Client: My target is an Immunity protein 40 domain-containing protein from Gammaproteobacteria, possibly just one domain of it. My binder is an antibody Fv.

Target: MTEADLISLFNDKGVFCGSEFIVNRAYCGDFLQASKSAGFAVIGIEGFYLLKDGSLKPNLDEIADFSDIEDVNNFGEYIEACFKAANRFVVNMNSNGESDGYCFTLTDLES

Starting Fv: VH: QVQLKQSGPGLVQPSQSLSITCTVSGFSFNYNDIHWVRQSPGKGLEWLGVILLSGITNYNTPFTSRLSINKDNSKSQVFFKMNSLQSNDTAIYYCARRGSGPDQGLAYWGQGTLVTVSA VL: DILLTQSPVILSVSPGERVSFSCRASQSIGNKLHWYQQRTNGSPRLLIKYASTLMDGIPSRFSGSGSGTDFTLSINSVESEDIADYYCQQDTPGTVTFGAGTKLELK

In silico complex, binder last:
Amino acid sequence: MTEADLISLFNDKGVFCGSEFIVNRAYCGDFLQASKSAGFAVIGIEGFYLLKDGSLKPNLDEIADFSDIEDVNNFGEYIEACFKAANRFVVNMNSNGESDGYCFTLTDLES
Amino acid sequence: QVQLKQSGPGLVQPSQSLSITCTVSGFSFNYNDIHWVRQSPGKGLEWLGVILLSGITNYNTPFTSRLSINKDNSKSQVFFKMNSLQSNDTAIYYCARRGSGPDQGLAYWGQGTLVTVSA
Amino acid sequence: DILLTQSPVILSVSPGERVSFSCRASQSIGNKLHWYQQRTNGSPRLLIKYASTLMDGIPSRFSGSGSGTDFTLSINSVESEDIADYYCQQDTPGTVTFGAGTKLELK
Repeated sequence: MTEADLISLFNDKGVFCGSEFIVNRAYCGDFLQASKSAGFAVIGIEGFYLLKDGSLKPNLDEIADFSDIEDVNNFGEYIEACFKAANRFVVNMNSNGESDGYCFTLTDLES
Repeated sequence: QVQLKQSGPGLVQPSQSLSITCTVSGFSFNYNDIHWVRQSPGKGLEWLGVILLSGITNYNTPFTSRLSINKDNSKSQVFFKMNSLQSNDTAIYYCARRGSGPDQGLAYWGQGTLVTVSA
Repeated sequence: DILLTQSPVILSVSPGERVSFSCRASQSIGNKLHWYQQRTNGSPRLLIKYASTLMDGIPSRFSGSGSGTDFTLSINSVESEDIADYYCQQDTPGTVTFGAGTKLELK
């Protein structure tokens, strides 16, 4: 499954801004699970407000970077470590966040 | 260890463009959100803008017309360009990155590039 | 835009004294305030994130407190290596703002 295939499963659950897909806050947990199941490591999550004119404004309070996670022996462990950190972030944002949606940065073994 | 290394010219003629490259190292996967901050005696520390992991940029309002930030993830490089420099743009220019996870503070800073705009 | 006002402009103290740096925000920013140290010819160094969380490698004599609009950085016993400028910074949505700084010097 490619990243494009993964995003297509969420077509009605987010918006594009240029080439970037922003997942609606209500579906970020589902998107995170689907990303892991498709073999992607989630290395970053970035929050955005969707403005009335359709443009995006970054929410600098709701940005996380997991790309520097260490002490893993293989990519499968890296996927799992990133998922655990990302899941804690998403659960917290579902309860306490203000962003309208989130951009997920993914990587795979072939990237 | 995470390092940000800056390169670019230090002396710029009036009305010319400034270009600085920030190279990030010390990660297994080199994806970077990079902030740019300058420091001058008259204005202190001044945030210029950011390029996010996604490549989306956000510029401080006074600089939107002359600032361009781009990146090359395969080289772990971020490219800062500012046009139409004048003498009051003389400053030390820094690239900076936040820490791991949901960290909001700018934990990693480049060494700075002193930019002098000749009179 | 949120304004950060640091006071005083200069702190002059003797070695071993306790000092406090003030940062006031023009509107509430919760705990989303960060403190930096900058020595002469050095880059800024993150000391404290989220008002009170001490960064790894920062001496325990440094501490931060406050929330809302009033924030304080403290050094409980100043050492000569603490001579530097100190800045507060906020990053509530969409912008990053720094205070003008407080210079710490020894008498």

Where does it sit?

Consultant: It is modelled across strands carrying E46, F48, I63 and D65, loops carrying D61 and D68, and helical residues such as Y78 and F89. The structures and binding effects here are all computed, so treat them as plausible estimates rather than measurements. Binder residues are marked VH or VL and numbered sequentially along each chain; unmarked residues are the target's.

Client: What does VH R98P do in CDR-H3?

Consultant: It scores below the starting design. The arginine rests against I63, whereas the mutant cannot be placed with confidence. Proline may restrict the loop as well as removing that long side chain.

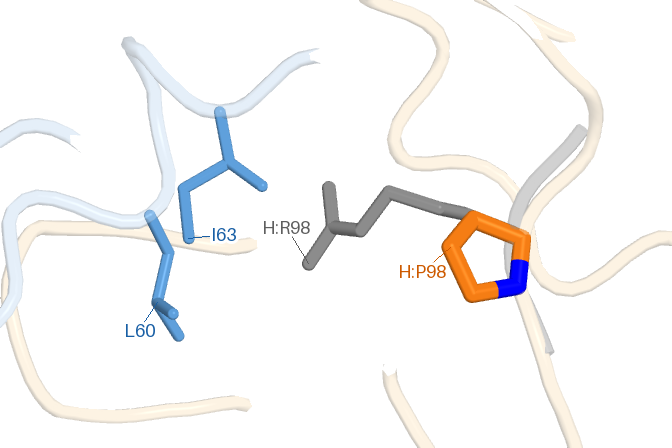
VH R98P near the target's L60 and I63, with the old side chain gray, the new one orange and target residues blue. Here and below, any dashes link polar atoms that lie close in one sampled model; the text goes by what most predictions agree on, which may be fewer bonds.

Client: And VH L52W in CDR-H2?

Consultant: It is expected to hurt badly. The leucine nestles against E46, F48 and P58. Tryptophan yields no reliable pose, perhaps because its rings need too much room.

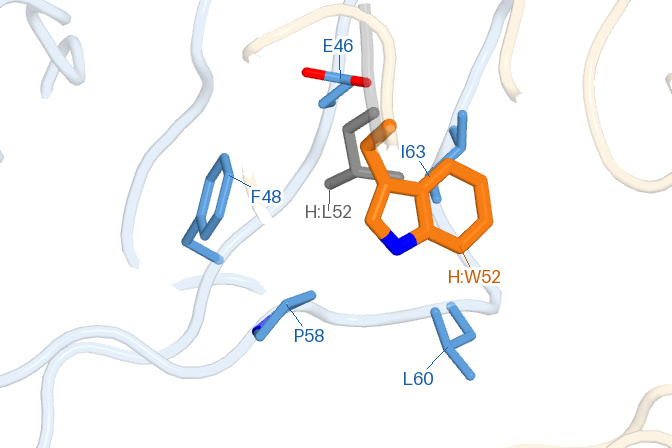
VH L52W near E46, F48 and P58.

Client: What about its neighbor, VH L53D?

Consultant: That scores far below the start. The leucine lies against D65 and makes a backbone hydrogen bond with E46. The mutant's placement is uncertain, but a carboxylate between those acids would plausibly be repelled.

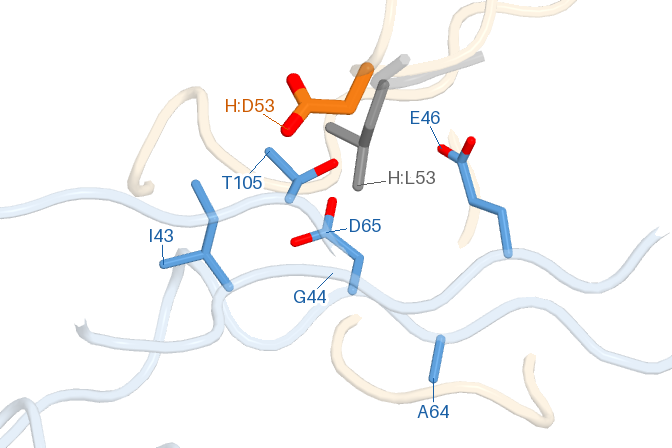
VH L53D, laid onto the earlier design's pose, near E46 and D65.

Client: How does VL G94S fare in CDR-L3?

Consultant: It strongly outperforms the start in silico and becomes the current lead. Glycine only grazes K57, P58 and L60, and serine only grazes K57 and L60. However, the adjacent VL P93 gains a backbone-to-backbone hydrogen bond with L60, and VH F29 reaches T107. Serine, being less flexible, may settle the loop in a useful shape.

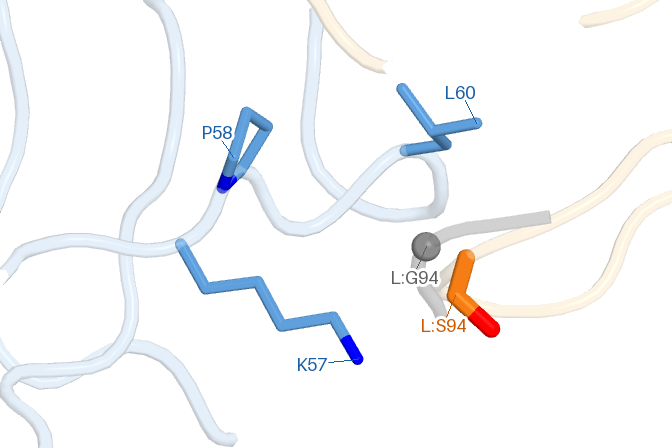
VL G94S near K57, P58 and L60.

Client: And VH L53S on that background?

Consultant: It scores about level, so the current lead stays. Serine gives up leucine's contact with G44 but keeps the backbone hydrogen bond to E46. Meanwhile VH Y31 picks up G44, E46 and D65, and VH D33 no longer sits close to the like-charged D65, which may compensate.

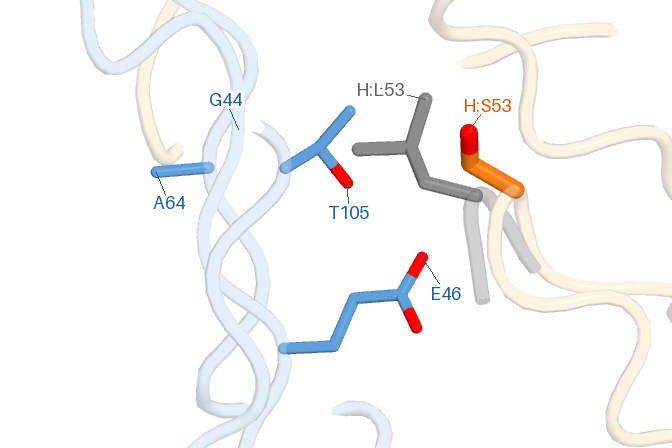
VH L53S near G44 and E46.

Client: What about VH L52F + VH Y108F?

Consultant: The pair is expected to hurt considerably. At VH 52, phenylalanine keeps E46, P58 and I63 but trades F48 for L60, and VH F29 loses F75. VH 108, in CDR-H3, has no lasting target contact either way. A poorly fitting ring at VH 52 would echo the tryptophan result, though the replacements cannot be separated.

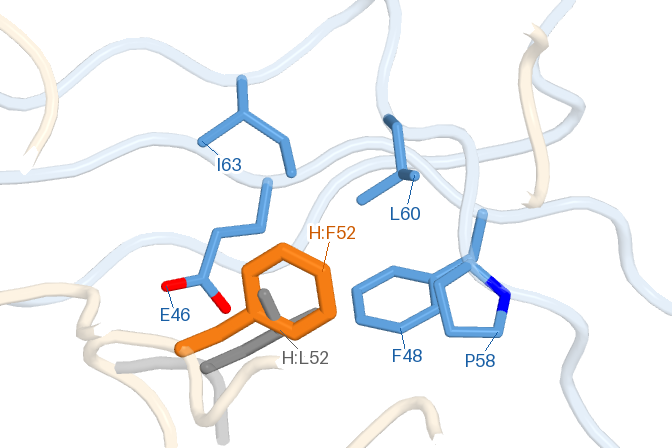
VH L52F near E46, F48, P58, L60 and I63.

Client: What happens with VH S100N in CDR-H3?

Consultant: It underperforms the current lead in silico by a wide margin. Serine hydrogen-bonds to D68; asparagine does too, and also presses against it. The contacts don't explain the drop.

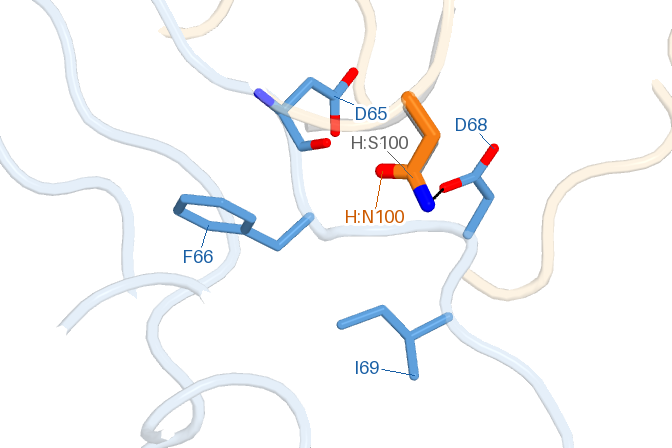
VH S100N near D65 and D68.

Client: And VH V50E in CDR-H2?

Consultant: Glutamate scores far below the current lead. The valine only brushes L60, yet the mutant has no dependable pose. A charge may be hard to accommodate beside that hydrophobic residue.

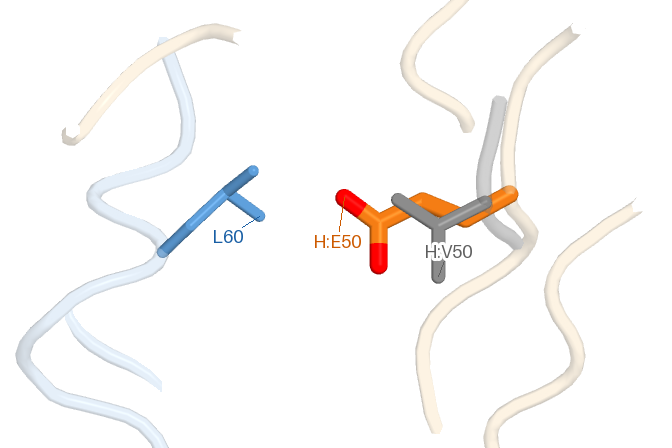
VH V50E near L60.

Client: How about VH F29M in CDR-H1?

Consultant: It is expected to hurt. Phenylalanine lies against F75, Y78 and T107. Methionine keeps T107 but leaves the aromatics for I43 and S67, while VH Y31 loses I43. New contacts from VH N32 to S67 and VH S100 to D68 apparently don't make up for this shift.

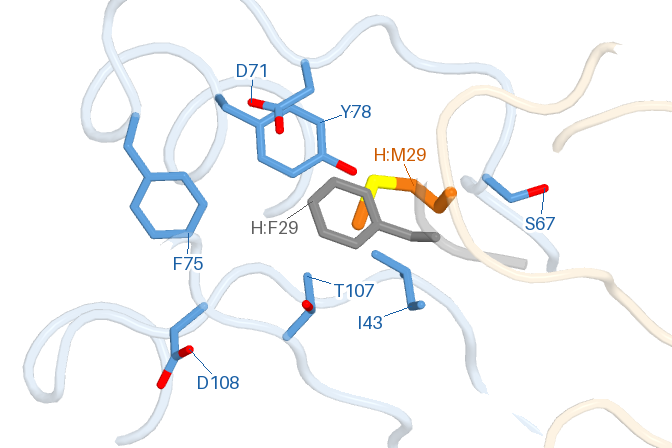
VH F29M near I43, S67, F75, Y78 and T107.

Client: What does VH S100F do?

Consultant: It scores above the current lead and takes its place. Serine's hydrogen bond to D68 gives way to a ring lying against D65 and D68, although VH F29 loses F75 and VH Q104 loses its bond to the D61 backbone. Given the asparagine result, covering this surface may matter more than hydrogen bonding to it.

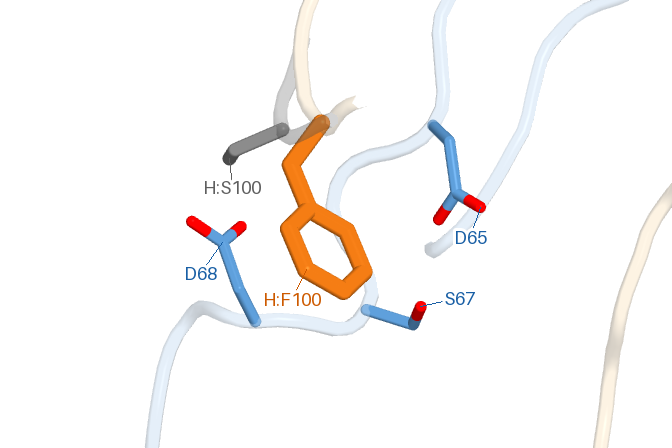
VH S100F near D65 and D68.

Client: And VH L52I + VH R98T?

Consultant: This mutant underperforms in silico. Isoleucine keeps leucine's partners and adds I63. Threonine has no stable contact, where arginine touched I63 and hydrogen-bonded to the L60 backbone. VH I56 also moves from E20 to P58. Losing arginine's reach is a plausible cause, but neither replacement is tested alone.

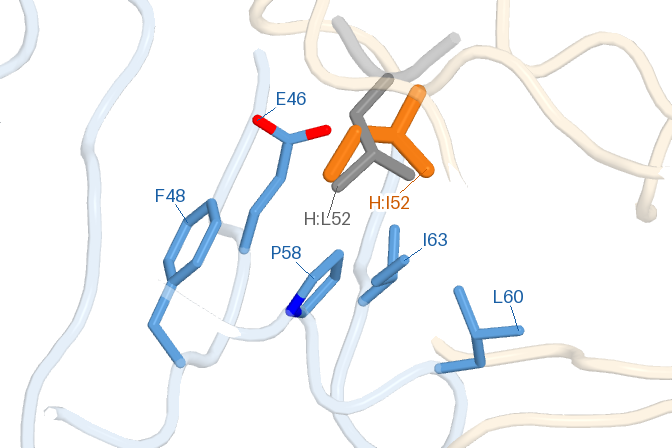
VH L52I near E46, F48, P58 and I63.

Client: What about VH G101T + VL T95A?

Consultant: Together they score far below the current lead. At VH 101 in CDR-H3, threonine keeps glycine's backbone pairing with D65, adds a hydrogen bond to that backbone and touches A64 and F66, but VH P102 loses F89. VL 95 in CDR-L3 skims L60 either way. The added side chain may distort CDR-H3, though the VL replacement could also contribute.

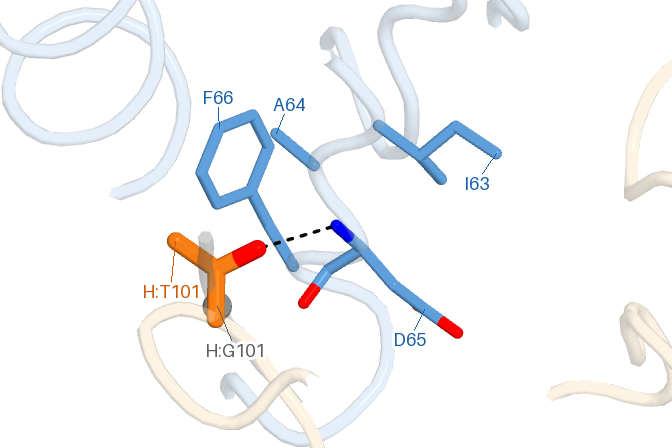
VH G101T near A64, D65 and F66.

Client: How does VH F29R + VH P102T compare?

Consultant: It is expected to help, and becomes the current lead. Phenylalanine touched Y78 and T107. Arginine gives up T107, stays against Y78 and hydrogen-bonds to it, forms a salt bridge with D71, and meets S67 through both packing and backbone pairing. In CDR-H3, threonine keeps proline's F89 contact and adds A64. VH S28 gains hydrogen bonds to the S67 and I69 backbones, and VH R98 leans on L60, while VH F100 loses D65. A positive charge suits this acidic loop, but the credit belongs to the pair.

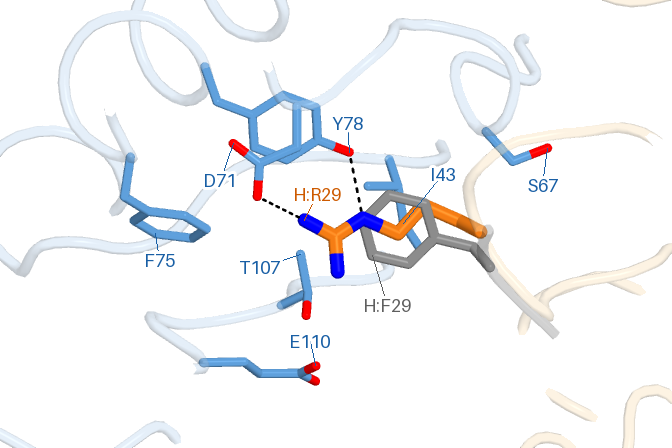
VH F29R near S67, D71, Y78 and T107.

Client: And VH L53I?

Consultant: It is expected to make little difference, so it is not kept. Isoleucine retains leucine's contacts with E46 and D65, including the backbone bond, and adds G44 and T105, while VH I56 reaches C17. As with serine, the backbone bond seems to matter more than side-chain bulk.

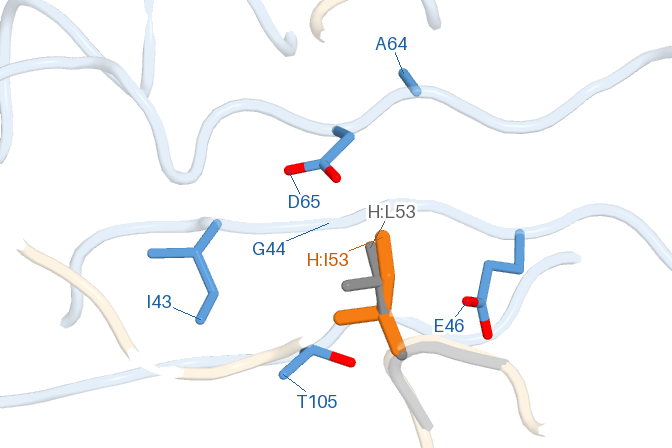
VH L53I near G44, E46, D65 and T105.

Client: What about VH L52P + VH R98D?

Consultant: The combination underperforms severely in silico. Leucine sat against E46, F48 and P58, and arginine held L60; the mutant has no trustworthy pose. Proline could bend CDR-H2, and aspartate reverses a charge facing an acidic target, so either might be responsible.

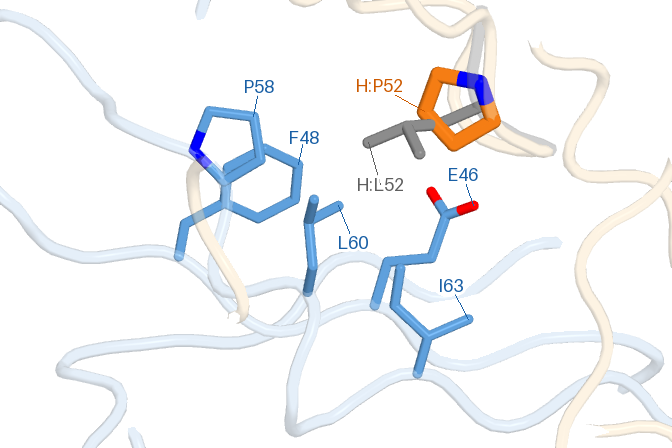
VH L52P, laid onto the earlier design's pose, near E46, F48 and P58.

Client: And VH R97I in CDR-H3?

Consultant: It scores below the current lead. The salt bridge to D65 disappears, and isoleucine finds no steady partner. VH S54 gains E20, but VH F27, VH S28 and VH R29 each lose a contact with S67, suggesting that the bridge also helps position the neighboring loop.

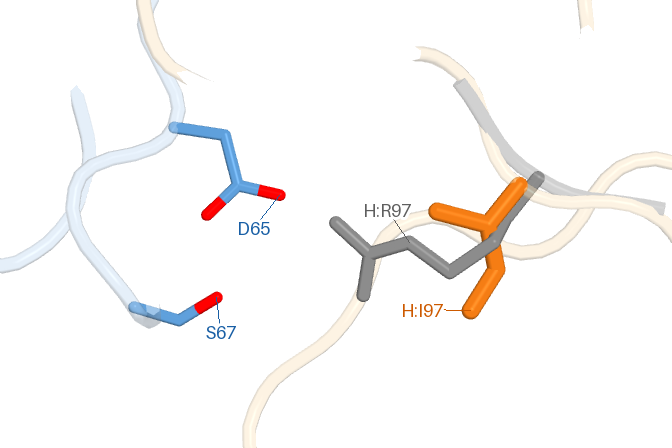
VH R97I near D65 and S67.

Client: Which design comes out best overall?

Consultant: The one carrying VL G94S + VH S100F + VH F29R + VH P102T. It scores far above the start, with a confidently predicted interface.

Final Fv: VH: QVQLKQSGPGLVQPSQSLSITCTVSGFSRNYNDIHWVRQSPGKGLEWLGVILLSGITNYNTPFTSRLSINKDNSKSQVFFKMNSLQSNDTAIYYCARRGFGTDQGLAYWGQGTLVTVSA VL: DILLTQSPVILSVSPGERVSFSCRASQSIGNKLHWYQQRTNGSPRLLIKYASTLMDGIPSRFSGSGSGTDFTLSINSVESEDIADYYCQQDTPSTVTFGAGTKLELK

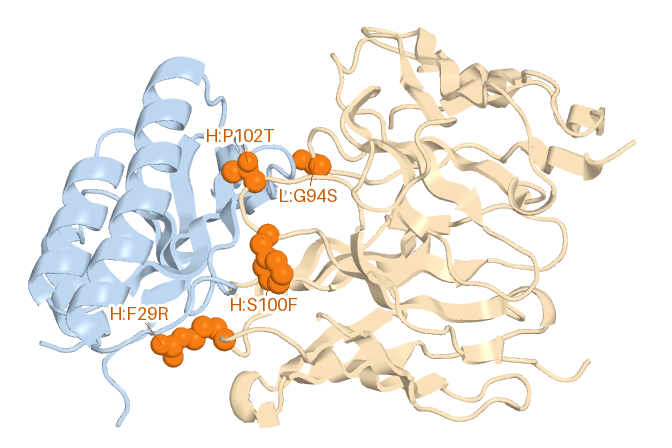
The final complex, with the target pale blue, the binder pale orange and side chains that differ from the start as orange spheres.

Client: So what does this target want from a binder?

Consultant: The predictions favor long, positive side chains along its acidic face: VH R97 at D65, VH R98 reaching the L60 backbone, and VH R29 at D71, supported only together with VH T102. They favor an aromatic ring at VH 100 over D68, leucine at VH 52 against E46, F48 and P58, and serine at VL 94, beside the backbone pairing of VL P93 with L60. Backbone bonds also run from VH 53 to E46, where leucine, isoleucine and serine all serve, and from VH G101 to D65, where glycine remains the safer choice.

They disfavor acids at VH 50 and VH 53, large rings at VH 52, methionine at VH 29, asparagine at VH 100, and giving up either CDR-H3 arginine. Extra contacts alone are no promise of better predicted binding.